Reshaping a nanobody against an Allomuricauda maritima protein

How do you cover an oily surface without stranding the polar groups around it? Burying nonpolar side chains frees water, but each polar group buried with them needs a new partner. This site, mostly beta strands with adjoining loops, mixes both kinds. It belongs to an extracellular endo-alpha-(1->5)-L-arabinanase C-terminal domain-containing protein from Allomuricauda maritima.

Target sequence: MYIEYMMRLYLAICKYLRALVQIRIYSKALIPLSIYFLLISCNSDEKQLIGKWKTLSIESERGNEIKDVDSDDYYQFNNDGTYMNSFQNSTYIGNWKLDKKSKKIELEYGLATFKGNYRLLQDSLFLELDKYILQRKDSVLGKILIKLEKN

Starting nanobody: QVQLVESGGGVVQTGDSLMLSCTVSGHTSKIALSGWFRQTPRKQREFVAAILKLGDITIYGNSVKGRFTVSRDNAKNMVYLRMNSLKPEDTAVYFCAVANVVTGDLTNPEQYNYWGQGTQVTVSS

The two are predicted to dock like this:
């Protein structure tokens, strides 16, 4: 309860500070440096995403098959826009990007792309990704649901 | 520390079907990508098909799309290439290849760490 209250308060403060910045940008008002630093610490989904995330489950949408995940399986999102995925002792390295307005994420490597929705909730990350080859963007091969926890 | 052995090659006629198999042995648990390439004496190695472990995504070369199917049996450590509607242009040595780490273009032979010795497929007129 105490931790949940503190996190909810923190997120509410971040939302409030973001709203103040948007209003002041439109009104050309100056933003105090202290609010600017608080915004930096509150802000970016990209900052929250960066780091190592333990893979808890991978499910197909069709959706009766739960892929086995190893206890060592993870995603590592890097500040330079690269990621690493360790899945069942296999390693995949590629690029990631977010669209914060639409809450979309894209994970790509080679000709393969996973695009879809992300949801960040404190130390939890939920990905709902469409599978398709980048050269066939209008062809969805299915969906993958990935649950991750900040490690 | 991964060994690959292709089998199933042979001589067939135009329009026939053929299935190639690749037996993968050794330290197979890290394999992320399995692929098929082919080569004639006067050309560079051509990408045929590949399958990724993650997501079971398949990718095909333009000349074989719609005719060939790549698949994998993880329990048996086998990779397959089903070739339908074969043409004389499909005559080549077919190579199985795998990679432990996927970082680049799946159609590039340099992506692949381990290769088989190849199996000949000859398609007669």
């Amino acid at each position: 309860m105490y931790i949940e209250y503190m996190m909810r308060l923190y997120l509410a403060i971040c939302k409030y500070l973001r709203a103040l910045v948007q209003i002041r940008i439109y009104s050309k008002a100056l933003i105090p440096l202290s609010i600017y630093f608080l915004l930096i610490s509150c802000n970016s989904d990209e900052k929250q995403l960066i780091g190592k995330w333990k893979t808890l489950s991978i499910e197909s949408e069709r959706g009766n098959e739960i892929k086995d995940v190893d206890s060592d399986d993870y995603y590592q999102f890097n500040n330079d826009g690269t990621y690493m995925n360790s899945f069942q002792n296999s390693t995949y390295i590629g690029n990631w990007k977010l669209d914060k307005k639409s809450k979309k994420i894209e994970l790509e490597y080679g000709l393969a792309t996973f695009k879809g929705n992300y949801r960040l909730l404190q130390d939890s990350l939920f990905l709902e990704l469409d599978k398709y080859i980048l050269q066939r963007k209008d062809s969805v091969l299915g969906k993958i649901l990935i649950k991750l926890e900040k490690n | 520390q991964v060994q690959l052995v292709e089998s199933g090659g042979g001589v067939v006629q135009t329009g026939d079907s053929l299935m190639l198999s690749c037996t993968v042995s050794g330290h197979t648990s890290k394999i992320a990508l399995s692929g098929w390439f082919r080569q004639t004496p006067r050309k560079q190695r051509e990408f045929v098909a590949a399958i990724l472990k993650l997501g079971d995504i398949t990718i095909y070369g333009n000349s074989v799309k719609g005719r060939f199917t790549v698949s994998r049996d993880n329990a048996k450590n086998m990779v397959y290439l089903r070739m339908n509607s074969l043409k004389p242009e499909d005559t080549a040595v077919y190579f199985c290849a795998v990679a432990n780490v996927v970082t680049g273009d799946l159609t590039n032979p340099e992506q692949y760490n381990y290769w088989g010795q190849g199996t000949q497929v000859t398609v007669s007129s």

All structures and effects here come from a structural model, so they are plausible predictions that no experiment has checked. Numbering is sequential along each chain, without an antibody scheme. Every substitution is in the binder, and each step is compared with the current lead, the best design so far.

Step 1. What does D56E, which lengthens an acid in the CDR2 loop, do? Result: predicted binding is essentially unchanged, and the starting design stays. The binder's Asp56 forms a salt bridge with target Lys67, while Glu56 finds no lasting partner. That charge pair therefore seems to contribute little, as is common where water competes.

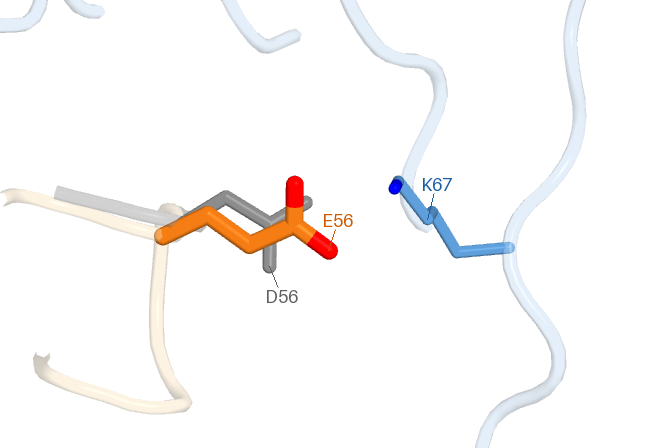
D56E near target Lys67, with the old side chain gray, the new one orange and target residues blue. These views use one predicted model apiece and draw its polar contacts as dashes; the discussion ignores those that don't recur across predictions.

Step 2. How does I57S, a small polar replacement in CDR2, fare? Result: it is predicted to leave binding about level and is not kept. The binder's Ile57 rests against target Phe114. The serine variant cannot be placed reliably, so the tie is uncertain and has no structural explanation.

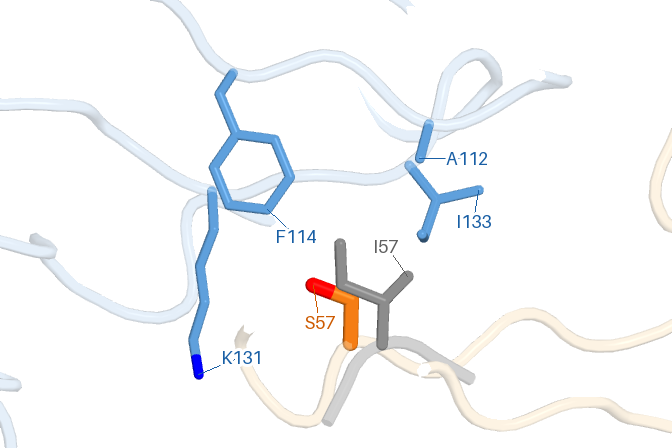
I57S with target Ala112, Phe114, Lys131 and Ile133.

Step 3. What happens when G55F adds a ring to CDR2? Result: the substitution is predicted to strengthen binding and gives a new lead. The binder's Gly55 offers only a backbone hydrogen bond to target Lys131. Phe55 keeps that bond and settles against target Ile58, Phe114 and Ile144, probably covering nonpolar surface that glycine leaves bare. The binder's Ser29 also gains a hydrogen bond to target Asn89.

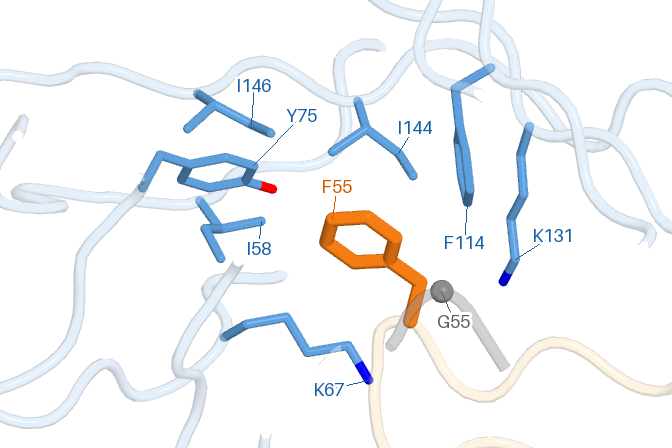
G55F among target Ile58, Phe114, Lys131 and Ile144.

Step 4. What about I31S + K53S + L54F + D56Q, across CDR1 and CDR2? Result: together they are predicted to weaken binding sharply and are dropped. In the current lead, Ile31 hydrogen-bonds through its backbone to target Ser90, and Lys53 bonds to Ser90 and the Gln88 backbone. The binder's Leu54 nestles against target Phe87, Tyr92 and Tyr109, while Asp56 pairs with Lys67. The variant has no dependable pose, and no single substitution can be blamed.

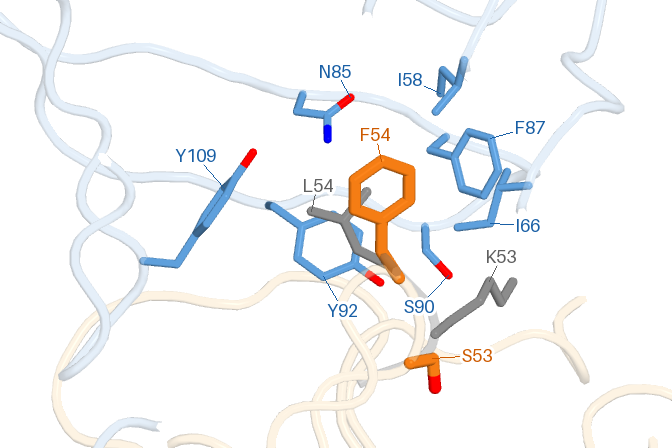
L54F + K53S with target Phe87, Ser90, Tyr92 and Tyr109.

Step 5. How does I57W, a much larger CDR2 side chain, compare? Result: predicted binding holds steady, so the current lead remains. The binder's Ile57 touches target Phe114 and Lys131, whereas Trp57 touches Phe114 and Leu134. The extra bulk appears merely to trade one contact for another.

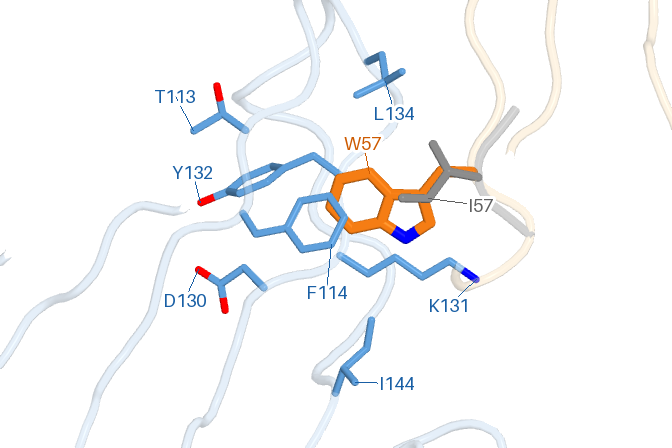
I57W with target Phe114, Lys131 and Leu134.

Step 6. What follows from F55N, an amide in place of the CDR2 ring? Result: the model predicts far weaker binding, and Phe55 stays. The contacts with target Ile58, Phe114 and Ile144 give way to a complex with no trustworthy arrangement. Asparagine presumably covers this oily patch poorly and brings a polar group that is costly to bury.

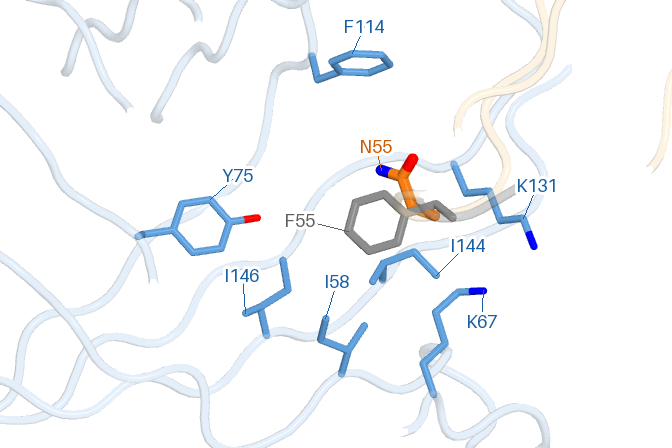
F55N with target Ile58, Phe114 and Ile144.

Step 7. What is the effect of G104P in CDR3? Result: it is predicted to strengthen binding and joins the current lead. The binder's Gly104 grazes target Gly110 and Leu111, and Pro104 also brushes Ile93 and Gly94. Elsewhere, binder Phe55 gains contact with target Tyr109 and binder Ile59 with Leu111, while two hydrogen bonds disappear. Proline's own contacts are so light that stiffening of the loop may be the better explanation.

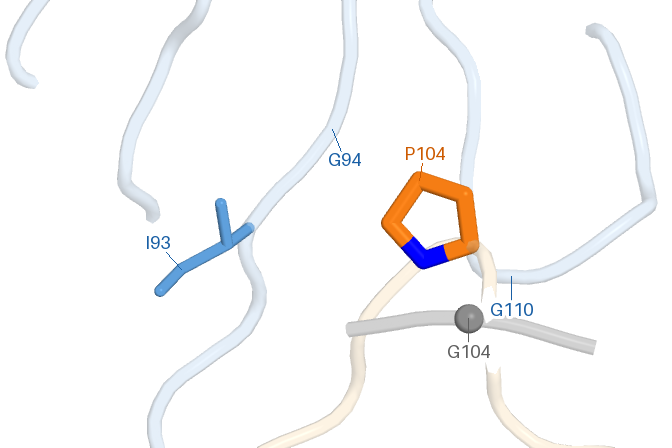
G104P beside target Ile93, Gly94 and Gly110.

Step 8. What does I57W do now that Pro104 is present? Result: here it is predicted to weaken binding, so Ile57 stays. The binder's Ile57 lies against target Tyr109 and Phe114, but Trp57 keeps only Phe114. Binder Phe55 also loses both of those rings, and new contacts elsewhere, including its own with target Ile146, apparently fail to compensate. Compared with step 5, this suggests that tryptophan's fit depends on its surroundings.

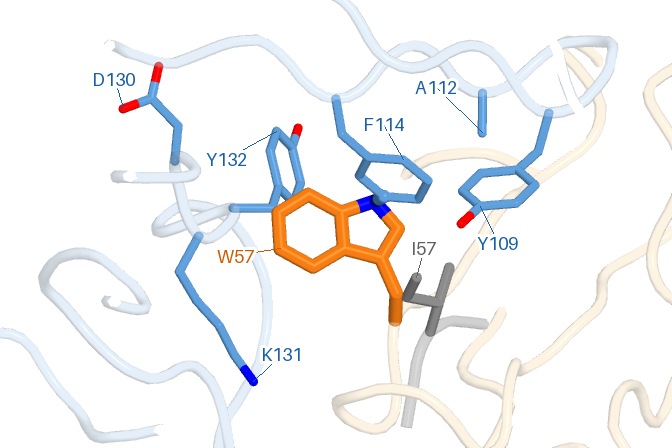
I57W with target Tyr109, Phe114 and Asp130.

Step 9. How does L54Y + F55H + V102I + T107S, spanning CDR2 and CDR3, turn out? Result: predicted binding weakens greatly, and the set is discarded. In the current lead, Leu54 and Phe55 cover nonpolar target surface, Val102 pairs its backbone with target Thr91 and Ile93, and Thr107 skims target Leu111. No convincing pose emerges for the variant. More polar rings at 54 and 55 are plausible causes, but this step cannot separate the substitutions.

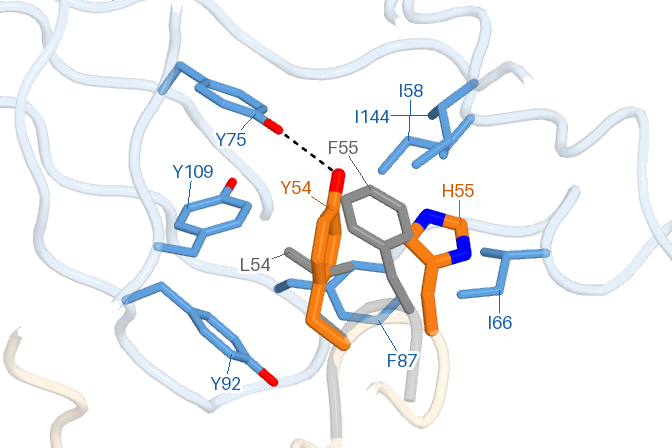
L54Y + F55H with target Ile58, Phe87, Tyr92 and Ile144.

Step 10. What does L52F, making a CDR2 leucine aromatic, change? Result: predicted binding neither strengthens nor weakens appreciably, and Leu52 stays. Both side chains lean on target Tyr92 and Tyr109, so the ring reaches no new partner. The binder's Ala32 regains a backbone hydrogen bond to Tyr92, with no evident benefit.

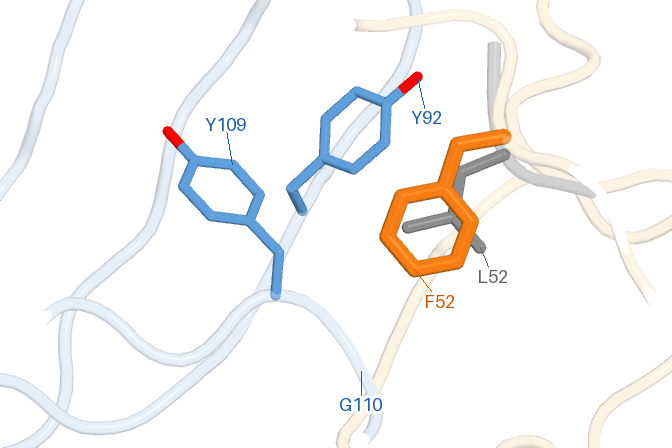
L52F with target Tyr92, Tyr109 and Gly110.

Step 11. What comes of L52F + I57W + I59V + T107G, in CDR2 and CDR3? Result: the combination is predicted to strengthen binding, and the whole set is carried forward. The pose shifts, and the binder's Phe52 adds target Phe114 to its two tyrosine partners. Binder Trp57 lies against Phe114 and Leu129 and hydrogen-bonds to the Asp130 backbone. Binder Val59 keeps target Leu111 and adds Ala112, while Gly107, like threonine, only grazes Leu111.

The binder's framework Phe47 now also meets target Leu111, and binder Phe55 exchanges Tyr109 and Phe114 for Ile146. On the same lead, L52F alone is neutral and I57W alone unfavorable. The smaller residues may make room for the larger ones, but no individual substitution can claim the gain.

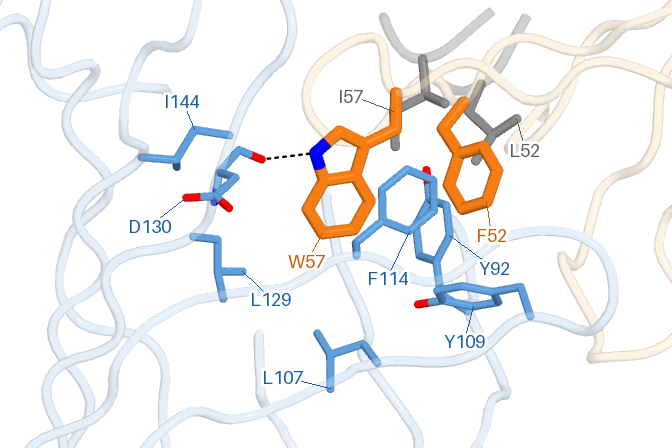
I57W + L52F with target Tyr92, Tyr109, Phe114, Leu129 and Asp130.

Step 12. What happens when L54G removes a CDR2 side chain? Result: binding is predicted to weaken severely, so leucine stays. The binder's Leu54 fits against target Phe87 and Tyr92 and hydrogen-bonds to Tyr92 through its backbone. With glycine, the model finds no reliable placement, perhaps because the leucine's close fit holds the loop in position.

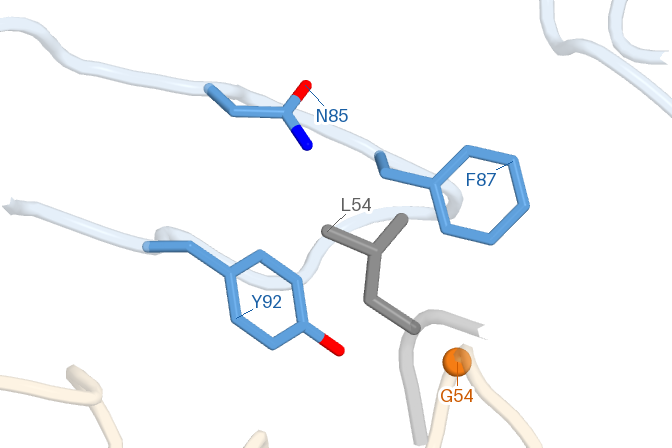
L54G with target Asn85, Phe87 and Tyr92.

Step 13. How does S29T, adding a methyl group in CDR1, compare? Result: predicted binding barely moves, and Ser29 is retained. Either residue only skirts target Gln88, Asn89 and Ser90, so the methyl probably has little to cover.

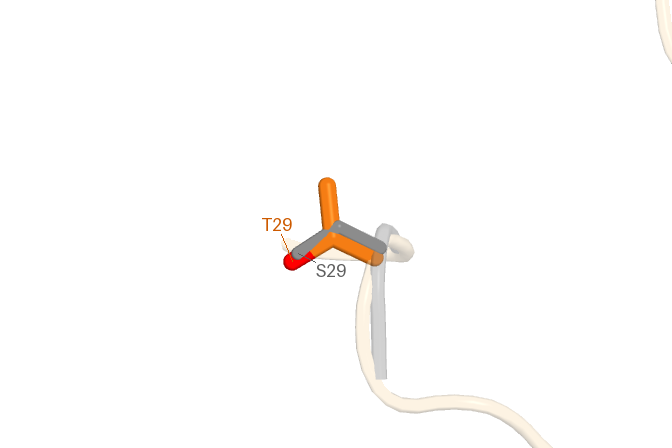
S29T, with no target residue close enough to draw.

Step 14. What does L54Y do by itself in CDR2? Result: it is predicted to weaken binding drastically and is not kept. The variant has no credible pose to replace leucine's fit against target Phe87 and Tyr92. Since glycine also fares badly, as do the combinations with phenylalanine or tyrosine here, this spot seems to want a medium-sized aliphatic side chain.

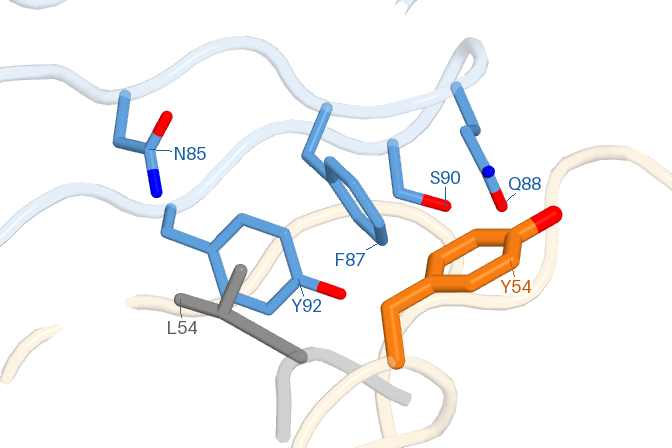
L54Y laid onto the earlier design's pose, with target Phe87, Ser90 and Tyr92.

Step 15. What about L33I, which moves a side-chain branch in CDR1? Result: the substitution is predicted to strengthen binding and is adopted. Neither residue makes steady contact with the target. However, the binder's Ala32 and Lys53 gain backbone hydrogen bonds to target Tyr92, and Lys53 again rests on Phe87. Isoleucine may help shape the loops, though the Ala32 bond also appears in neutral variants and cannot explain the gain alone.

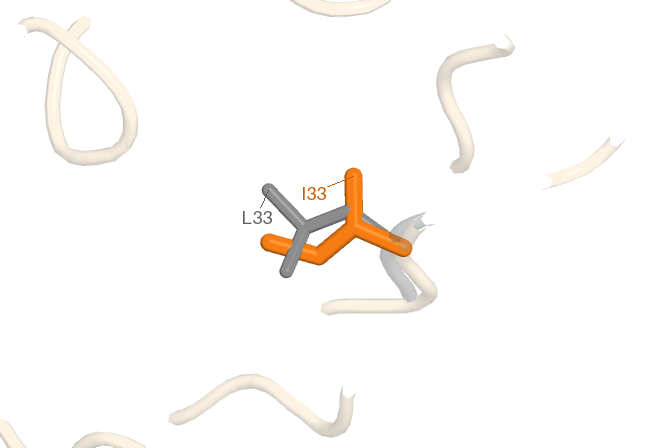
L33I, with no target residue near enough to show.

The best design overall carries L33I + L52F + G55F + I57W + I59V + G104P + T107G. It is predicted to bind far more strongly than the start, with a confidently modelled interface.

Final nanobody: QVQLVESGGGVVQTGDSLMLSCTVSGHTSKIAISGWFRQTPRKQREFVAAIFKLFDWTVYGNSVKGRFTVSRDNAKNMVYLRMNSLKPEDTAVYFCAVANVVTPDLGNPEQYNYWGQGTQVTVSS

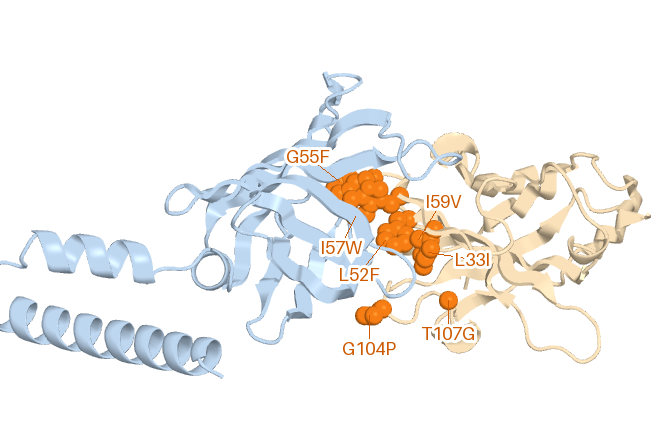
The final complex, with the target pale blue, the binder pale orange and side chains that differ from the start as orange spheres.

What does this target want? The predictions favor a closely fitted, nonpolar CDR2: leucine at binder position 54 against target Phe87 and Tyr92, and phenylalanine at 55 against target Ile58, Ile144 and Ile146. They favor binder Phe52 and Trp57 around target Phe114 when accompanied by Val59 and Gly107, and also Pro104 and Ile33, which may shape the loops. Hydrogen bonds frame this core, from the binder's Lys53 and CDR1 backbone to target Ser90 and Tyr92, and from its Val102 backbone to target Thr91 and Ile93.

The predictions argue against glycine or tyrosine at binder position 54, a polar side chain at 55, and tryptophan at 57 without supporting changes. Conservative substitutions at binder positions 29 and 56 appear to offer little.